# Side-chain replacements in a minibinder against NapD

## The starting design and its seat

The starting design was a 74-residue helical minibinder that lay across the β-strands of the chaperone NapD from Xanthomonadales. All structures and binding effects described here were computed, and none was measured.

Target sequence: MGLRRLGIPDDRRATGCAVVNWHIASLVVRCHPDRTAALRAHFDRAPECCVRAAENGRLVLLVEGENEFLLADRFEAIRATPGVLAADLVHHEIDTDEVADDLHAP

Starting binder sequence: SNFNRFFLFYLGKPASAEELFLILKAFYFVFEKIGKKPSKEVKEIIKKLIKILKKLSDEEKSKKLIKKLEKYIN

Computed backbone of the complex, before any changes:
């Protein structure tokens, strides 16, 4: 016996999805070449970002968090860091995992 | 979203092979971190950028990055 008339999907539909949102973004940071190592060291000490590349006045950082506002705060903090001449967002992705397969494809 | 519009703004005029290489590297690190393929729209952007990078550079570092990106855009 199902709940056909009410349009309520049975356990299959309701339990078919647990949505987990995780935000990941990459930034390119510019600085004078002479400051690259110092800024690299500064960002290495910051737990809220990850340095993926640093050379010749350019750094690539990843920032992660559970929501867009946290990422925006981290981005602004990076932009405000002394020695940073520019910080540009390259790509922002929201990783939304569905844990059940019985939802049909879009 | 706002971030997609922001990205398109910066893609409008890549200044050099080195700048484009850095941009593609920044994309790659996000894909690698997530561990799954991006959306169709992002795949098409990456394909366009790869085509441009191939025209601007023959360097080994560029070829290596393109190869790494291919598994996320197929």
């Amino acid at each position: 016996m199902g709940l056909r008339r009410l349009g309520i999907p049975d356990d299959r539909r309701a339990t078919g999805c647990a949505v987990v949102n995780w935000h990941i973004a990459s930034l390119v940071v510019r600085c004078h070449p002479d400051r690259t190592a110092a800024l690299r060291a500064h960002f290495d000490r910051a737990p809220e970002c990850c340095v993926r590349a640093a050379e010749n006045g350019r750094l690539v950082l990843l920032v992660e968090g559970e929501n867009e506002f946290l990422l925006a705060d981290r981005f602004e903090a990076i932009r405000a860091t002394p020695g940073v001449l520019a910080a540009d967002l390259v790509h922002h992705e929201i990783d939304t995992d569905e844990v059940a397969d019985d939802l049909h494809a879009p | 979203s706002n971030f997609n519009r922001f990205f398109l703004f910066y893609l409008g005029k890549p200044a050099s092979a080195e700048e484009l290489f850095l941009i593609l590297k920044a994309f790659y690190f996000v894909f690698e971190k997530i561990g799954k393929k991006p959306s169709k729209e992002v795949k098409e952007i990456i394909k366009k950028l790869i085509k441009i990078l191939k025209k601007l550079s023959d360097e080994e570092k560029s070829k290596k990055l393109i190869k790494k990106l291919e598994k996320y855009i197929n």

The binder's second helix made most of the contacts. Its Ala26 formed a backbone hydrogen bond to target Ser26, while its Phe27, Phe29 and Val30 covered a surface including target Ile24, Val60, Leu62, Val90 and His91. Binder Glu32, Lys33 and Lys36 formed salt bridges with target Arg52, Glu64 and Asp95, respectively.

Each candidate carried replacements in the parent sequence, meaning the best binder up to that point.

## The N-terminal loop and the middle of helix 2

Replacing phenylalanine 3 with leucine appeared to have no effect on predicted binding. This loop residue had rested against target Glu68, Leu89 and His92, whereas leucine met His91 and His92. The parent sequence was kept.

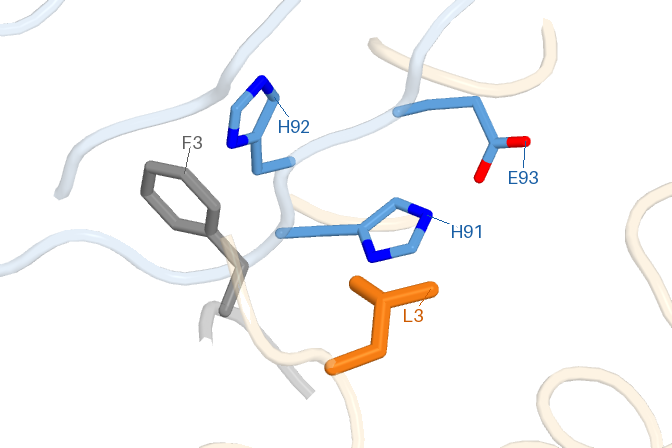
Phenylalanine 3 to leucine near target His91, His92 and Glu93, with the old binder overlaid on the new pose, the old side chain gray, the new one orange and target residues blue. The close-ups each come from a single predicted structure, whose polar contacts are dashed; the text follows the consensus of the predictions, so the two can differ.

Computed affinity after changing phenylalanine 3 to methionine stood about level with that of the parent sequence, which was retained. Methionine reached only target His91, suggesting that the ring's original contacts were dispensable.

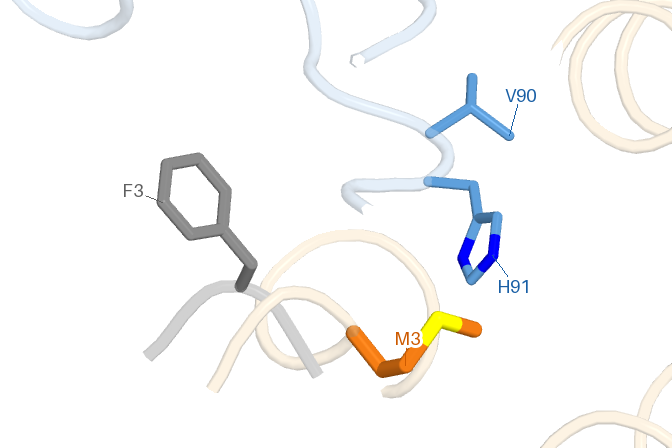
Phenylalanine 3 to methionine near target Val90 and His91, with the old binder overlaid on the new pose.

Alanine 26 to valine, phenylalanine 29 to threonine and glutamate 32 to tyrosine, set against the parent sequence, were predicted to bind far more weakly. No reliable pose emerged. Crowding near target Ser26, loss of the ring over target Val60 and Leu62, or loss of the salt bridge to target Arg52 could each have contributed.

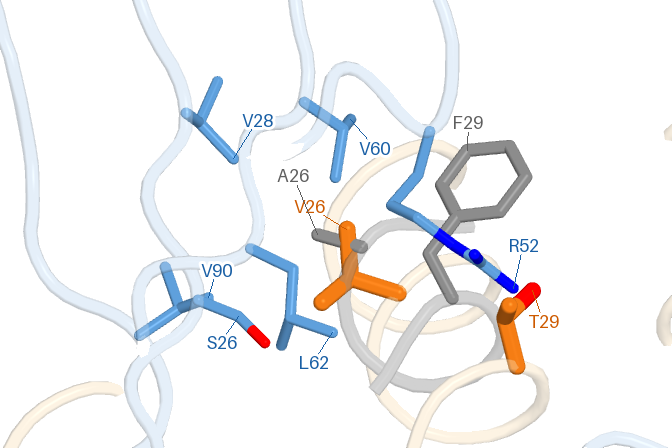
Alanine 26 to valine and phenylalanine 29 to threonine, with target Ser26, Arg52, Val60, Leu62 and Val90.

When phenylalanine 3 to leucine, alanine 26 to lysine and phenylalanine 27 to glycine were modeled together, the complex was greatly destabilized. The binder's placement became uncertain. Leucine had been tolerated alone, so suspicion fell on the long, charged lysine beside target Ser26 and on the glycine, which removed a ring from target Val90 and His91 and generally weakens helices.

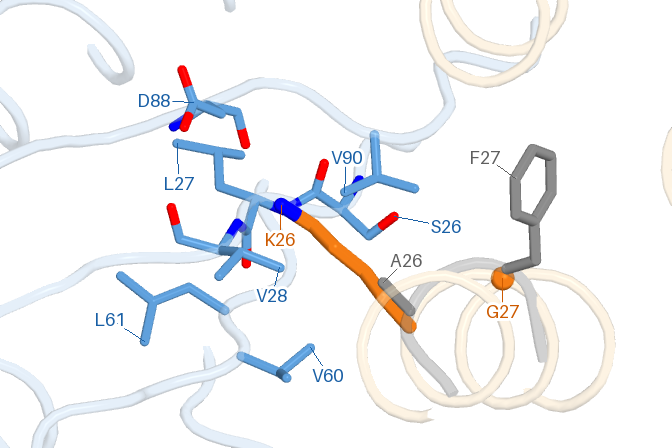
Alanine 26 to lysine and phenylalanine 27 to glycine, overlaid on the earlier pose near target Ser26, Val28 and Val90.

With phenylalanine 6 changed to alanine, the prediction was that the parent sequence would merely be matched. The loop phenylalanine had only grazed target Asp88 and Leu89, so little seemed lost when alanine made no lasting contact.

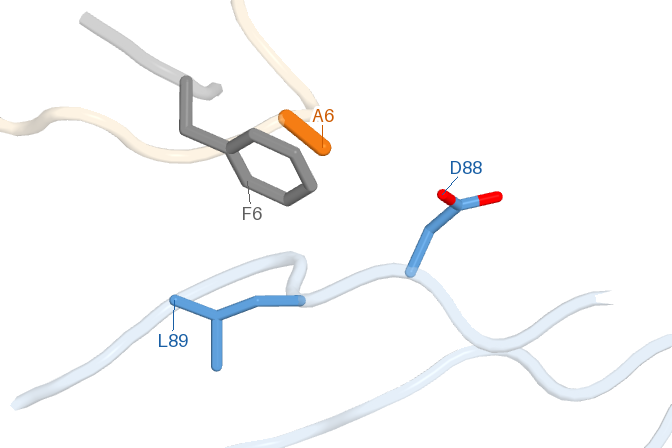
Phenylalanine 6 to alanine near target Asp88 and Leu89, with the old binder overlaid on the new pose.

## Along helix 2

Changing phenylalanine 29 to leucine appeared to impair modeled binding. The ring had spanned target Arg52, Val60 and Leu62, but leucine kept only Arg52. Binder Phe3 also lost target Leu89 and His92, although binder Lys25 gained target Ala53. The smaller side chain probably left the hydrophobic patch poorly covered.

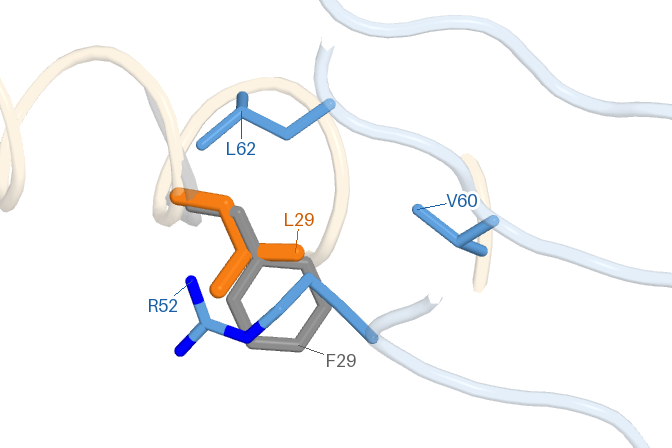
Phenylalanine 29 to leucine beside target Arg52, Val60 and Leu62.

Predicted affinity after replacing isoleucine 23 with valine stayed near that of the parent sequence, which remained in place. Both side chains only brushed target Val90, consistent with a peripheral role.

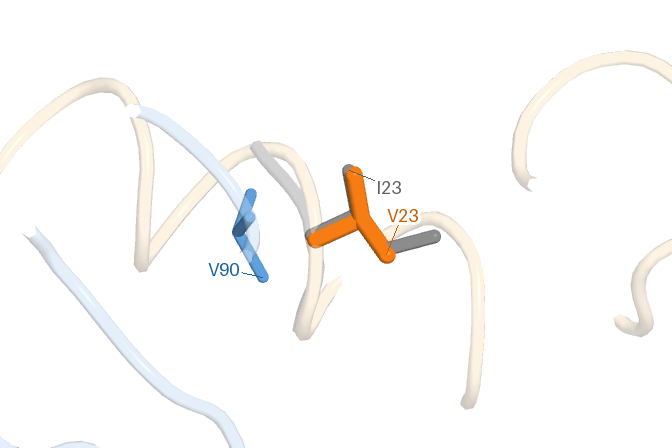
Isoleucine 23 to valine beside target Val90.

Phenylalanine 3 to asparagine, isoleucine 23 to aspartate and alanine 26 to histidine gave much weaker computed binding than the parent sequence. The binder had no dependable pose from which to read contacts. In the old arrangement, histidine would probably have crowded target Ser26, and aspartate would have brought charge near the nonpolar target Val90.

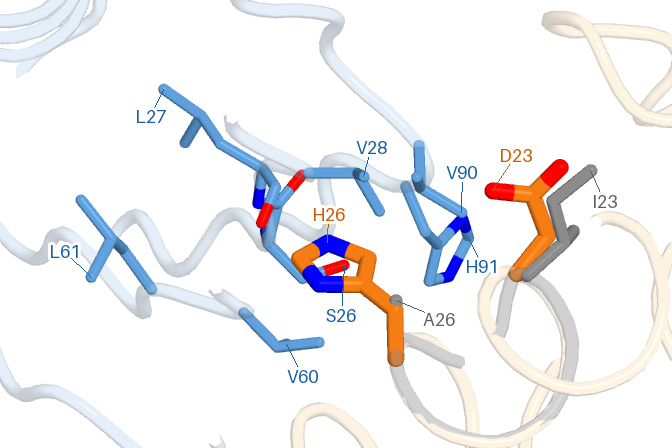
Alanine 26 to histidine and isoleucine 23 to aspartate, overlaid on the earlier pose near target Ser26, Val28, Val90 and His91.

Modeling tyrosine 10 to histidine, alanine 26 to methionine and lysine 33 to phenylalanine strongly destabilized the complex. Its geometry was left unresolved. Tyrosine, in helix 1, had scarcely reached target Asp88, but lysine had supplied a salt bridge to target Glu64 that phenylalanine could not. Position 26 was again enlarged, though its effect was not isolated.

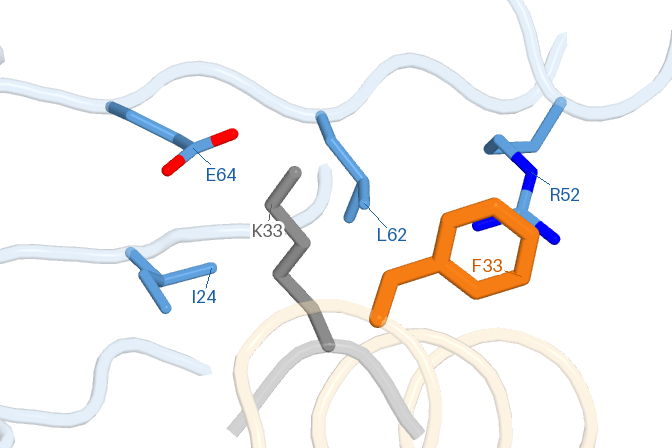
Lysine 33 to phenylalanine, overlaid on the earlier pose near target Ile24, Arg52, Leu62 and Glu64.

If phenylalanine 31 went to threonine, the parent sequence was expected to be by far the better binder. The ring had only skimmed target His91, and threonine held no persistent contact, a difference too small to explain the result. Phenylalanine may have supported the binder's own fold.

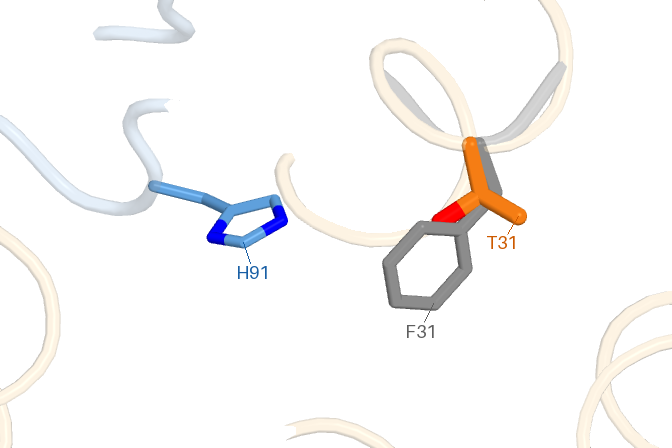
Phenylalanine 31 to threonine near target His91.

Replacing lysine 25 with methionine appeared to improve predicted binding. Lysine had hardly met target Ala53, whereas methionine settled against it, plausibly because an uncharged, flexible chain suited that small nonpolar residue. Binder Val30 and Phe31 gained contact with target Glu93, and binder Lys36 gained a hydrogen bond to the backbone of target Thr96, while Val30 lost target Ala25. This candidate became the parent sequence.

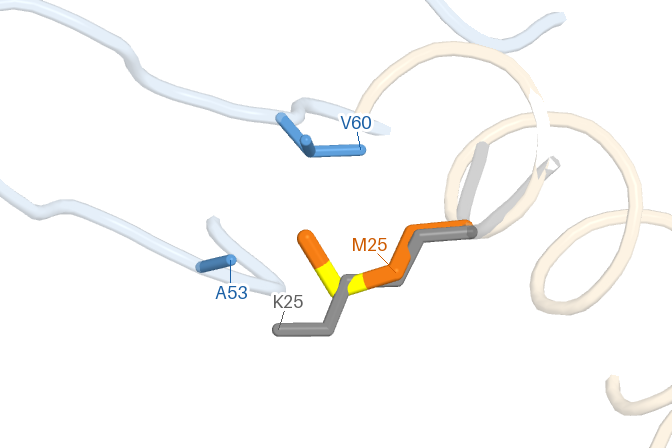
Lysine 25 to methionine beside target Ala53 and Val60.

After leucine 22 to threonine, lysine 33 to arginine and lysine 36 to arginine, computed affinity stood above that of the parent sequence. Binder Thr22 kept target Arg58 and added Val28. Binder Arg33 preserved the contact with target Ile24 and the salt bridge to Glu64, and also lay against Leu62.

In the following loop, binder Arg36 kept the salt bridge to target Asp95, exchanged the one to Asp97 for Glu93, and moved its hydrogen bond from the backbone of Thr96 to that of Ile94. Elsewhere, binder Glu19 paired with target Arg30 and binder Met25 reached target Val60, while binder Phe31 lost target Glu93. Arginine's broad guanidinium group may have suited this acidic region, but no single replacement could be credited. All three were carried forward.

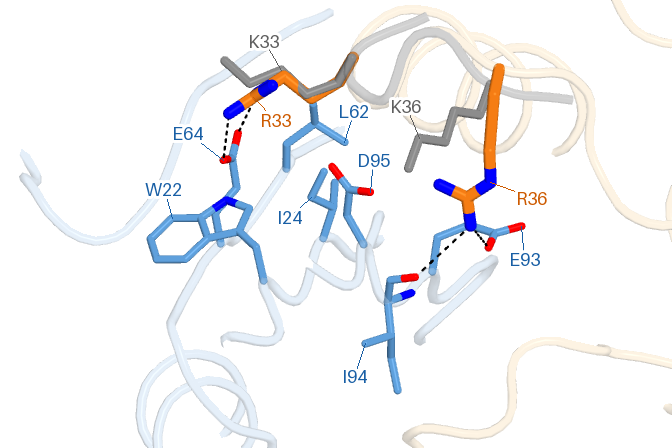
Lysines 33 and 36 to arginine among target Ile24, Leu62, Glu64, Glu93, Ile94 and Asp95.

## Helix 3 and the rim

Glutamate 44 to isoleucine, compared with the new parent sequence, was predicted to be roughly equivalent and was not adopted. Neither side chain at this helix 3 position engaged the target consistently.

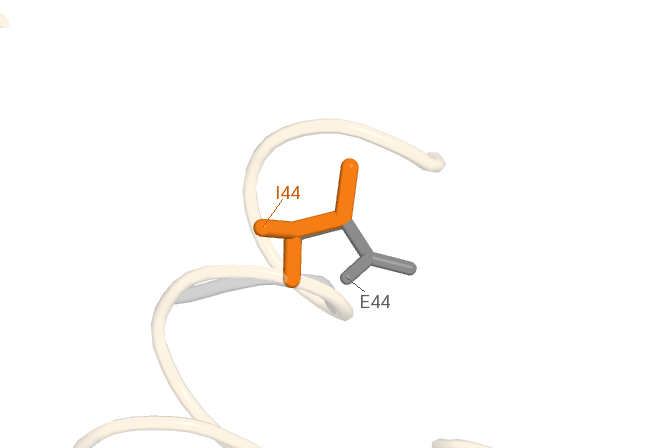
Glutamate 44 to isoleucine, with no target residue near enough to draw.

When valine 42 to threonine was modeled, the complex was essentially unaffected. Both residues leaned on target His91, probably because they share a branched shape of similar size. Valine was retained.

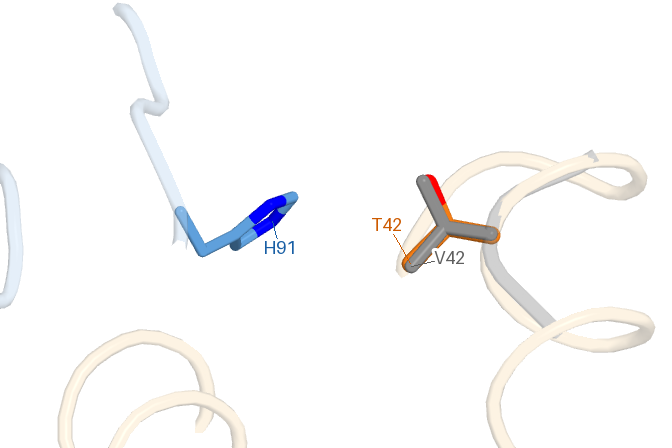
Valine 42 to threonine beside target His91.

With phenylalanine 3 to serine, glutamate 18 to aspartate and valine 42 to threonine, the candidate was expected only to match the parent sequence. Position 3 had no stable target contact before or after. Binder Glu18 had sat near the like-charged target Glu55, whereas aspartate lightly touched target Arg58. Binder Thr42 only grazed target His91. Any relief of repulsion brought no evident net gain.

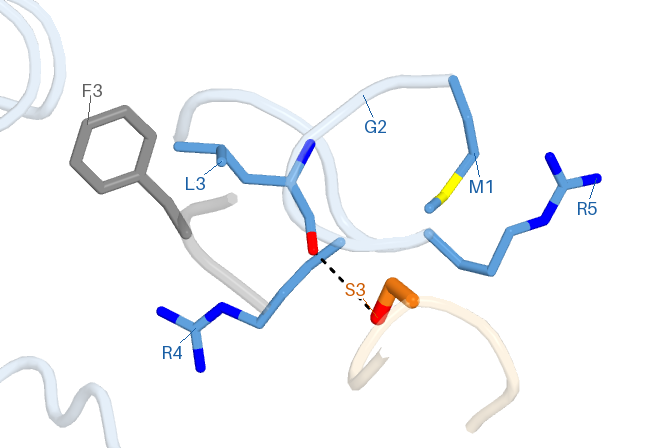
Phenylalanine 3 to serine near target Met1 through Arg5, with the old binder overlaid on the new pose.

## The helix 2 face and the N-terminal segment

Tyrosine 10 to phenylalanine, phenylalanine 29 to methionine and phenylalanine 31 to tryptophan appeared to impair predicted binding severely. Position 10 stayed off the target, binder Met29 kept target Arg52, Val60 and Leu62, and binder Trp31 added a hydrogen bond to target His91 and contact with Glu93.

However, binder Met25 lost target Ala53, and binder Arg36 lost its links to target Glu93 and Ile94. The altered shapes may have shifted helix 2, though the contacts did not identify which replacement was responsible.

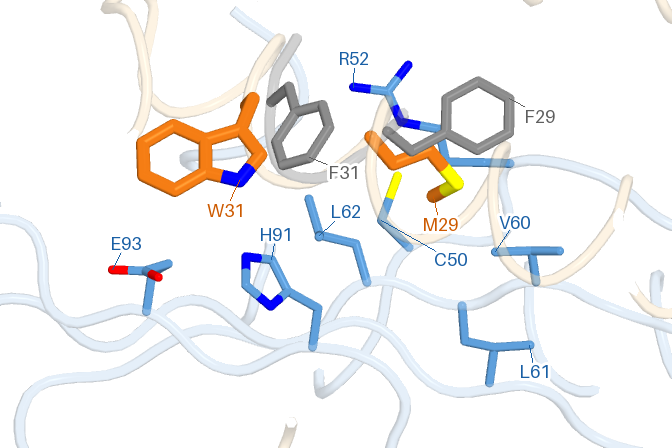
Phenylalanine 29 to methionine and phenylalanine 31 to tryptophan, with target Arg52, Val60, Leu62, His91 and Glu93.

Modeled affinity after phenylalanine 3 to asparagine, phenylalanine 7 to isoleucine and threonine 22 to aspartate stood roughly level with that of the parent sequence, which was kept. Neither new loop residue held the target, though binder Phe7 had brushed target Val90. Binder Asp22 retained target Val28 and Arg58 and formed a salt bridge with the latter. That gain may have been offset, since binder Lys61 approached the same arginine, binder Glu19 lost target Arg30, and binder Val30 lost target His91.

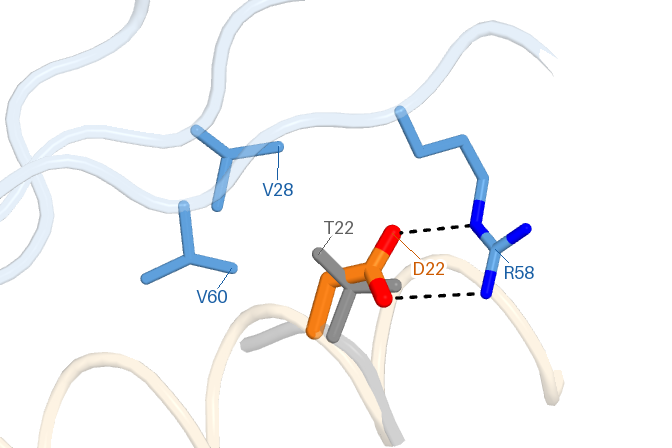
Threonine 22 to aspartate beside target Val28, Arg58 and Val60.

Arginine 5 to tyrosine, phenylalanine 7 to tyrosine and isoleucine 34 to valine were computed to be about equivalent to the parent sequence and were set aside. Binder Tyr5 gained target Leu89, while Tyr7 made no lasting contact. The shorter Val34 kept target Ile24 and Glu93 but lost Asp95, and binder Val30 lost target Ile24. Gains and losses may have balanced.

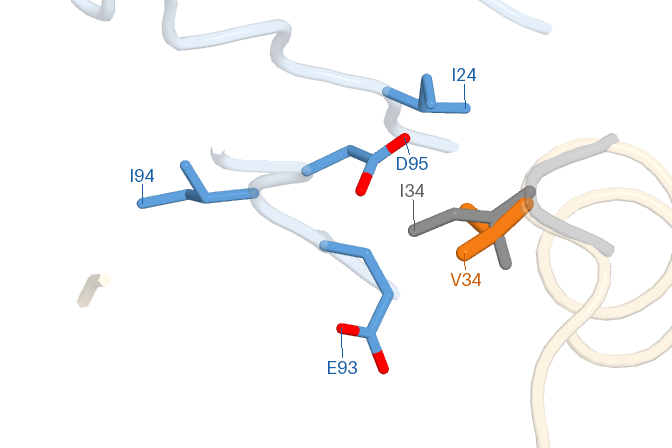
Isoleucine 34 to valine among target Ile24, Glu93, Ile94 and Asp95.

Modeling arginine 5 to glutamate, tyrosine 10 to asparagine and isoleucine 23 to threonine left the complex about as stable as before. Position 5 remained free of the target, binder Asn10 made a faint new contact with target Leu89, and Thr23 skimmed target Val90 as isoleucine had. These marginal sites seemed to tolerate polar residues, and the parent sequence stood.

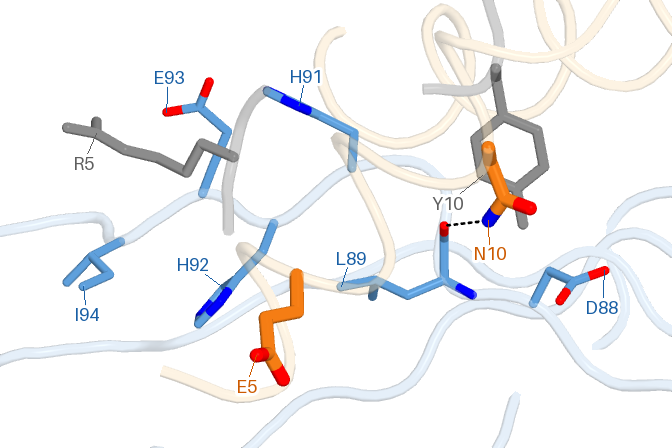
Tyrosine 10 to asparagine and arginine 5 to glutamate near target Asp88, Leu89, His91 and His92.

## The whole interface

The best design combined leucine 22 to threonine, lysine 25 to methionine, lysine 33 to arginine and lysine 36 to arginine. It was predicted to bind far better than the starting design, with a confidently modeled interface.

Final binder sequence: SNFNRFFLFYLGKPASAEELFTILMAFYFVFERIGRKPSKEVKEIIKKLIKILKKLSDEEKSKKLIKKLEKYIN

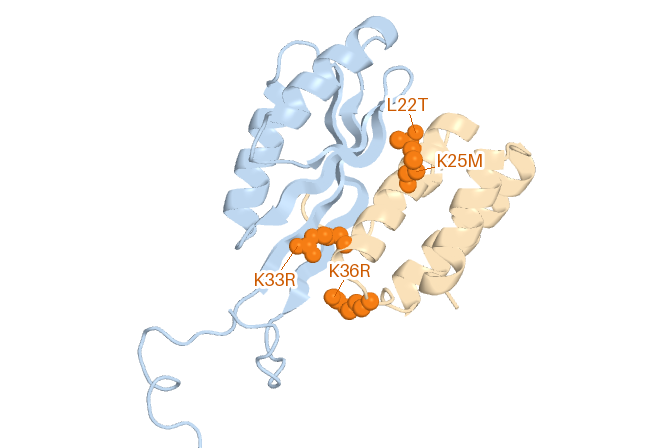
The final complex, with the target pale blue, the binder pale orange and side chains differing from the start as orange spheres.

The predictions favored a helix laid across NapD's strands with a largely nonpolar center. On the binder, that meant methionine at 25 over target Ala53 and Val60, and phenylalanine at 29 over target Arg52, Val60 and Leu62. Binder Ala26, Phe27, Val30 and Ile34 completed the face, although none was tested alone. Arginines at 33 and 36, facing target Glu64, Glu93 and Asp95, were favored as a set with threonine at 22.

The predictions argued against leucine at binder position 29 and threonine at 31, despite the modest target contact of Phe31. They also favored keeping position 26 small, since every candidate that enlarged it lost a reliable pose, though always alongside other replacements. Binder positions 3, 5, 6, 7, 10, 18, 23, 42 and 44 each accepted some change without a predicted gain.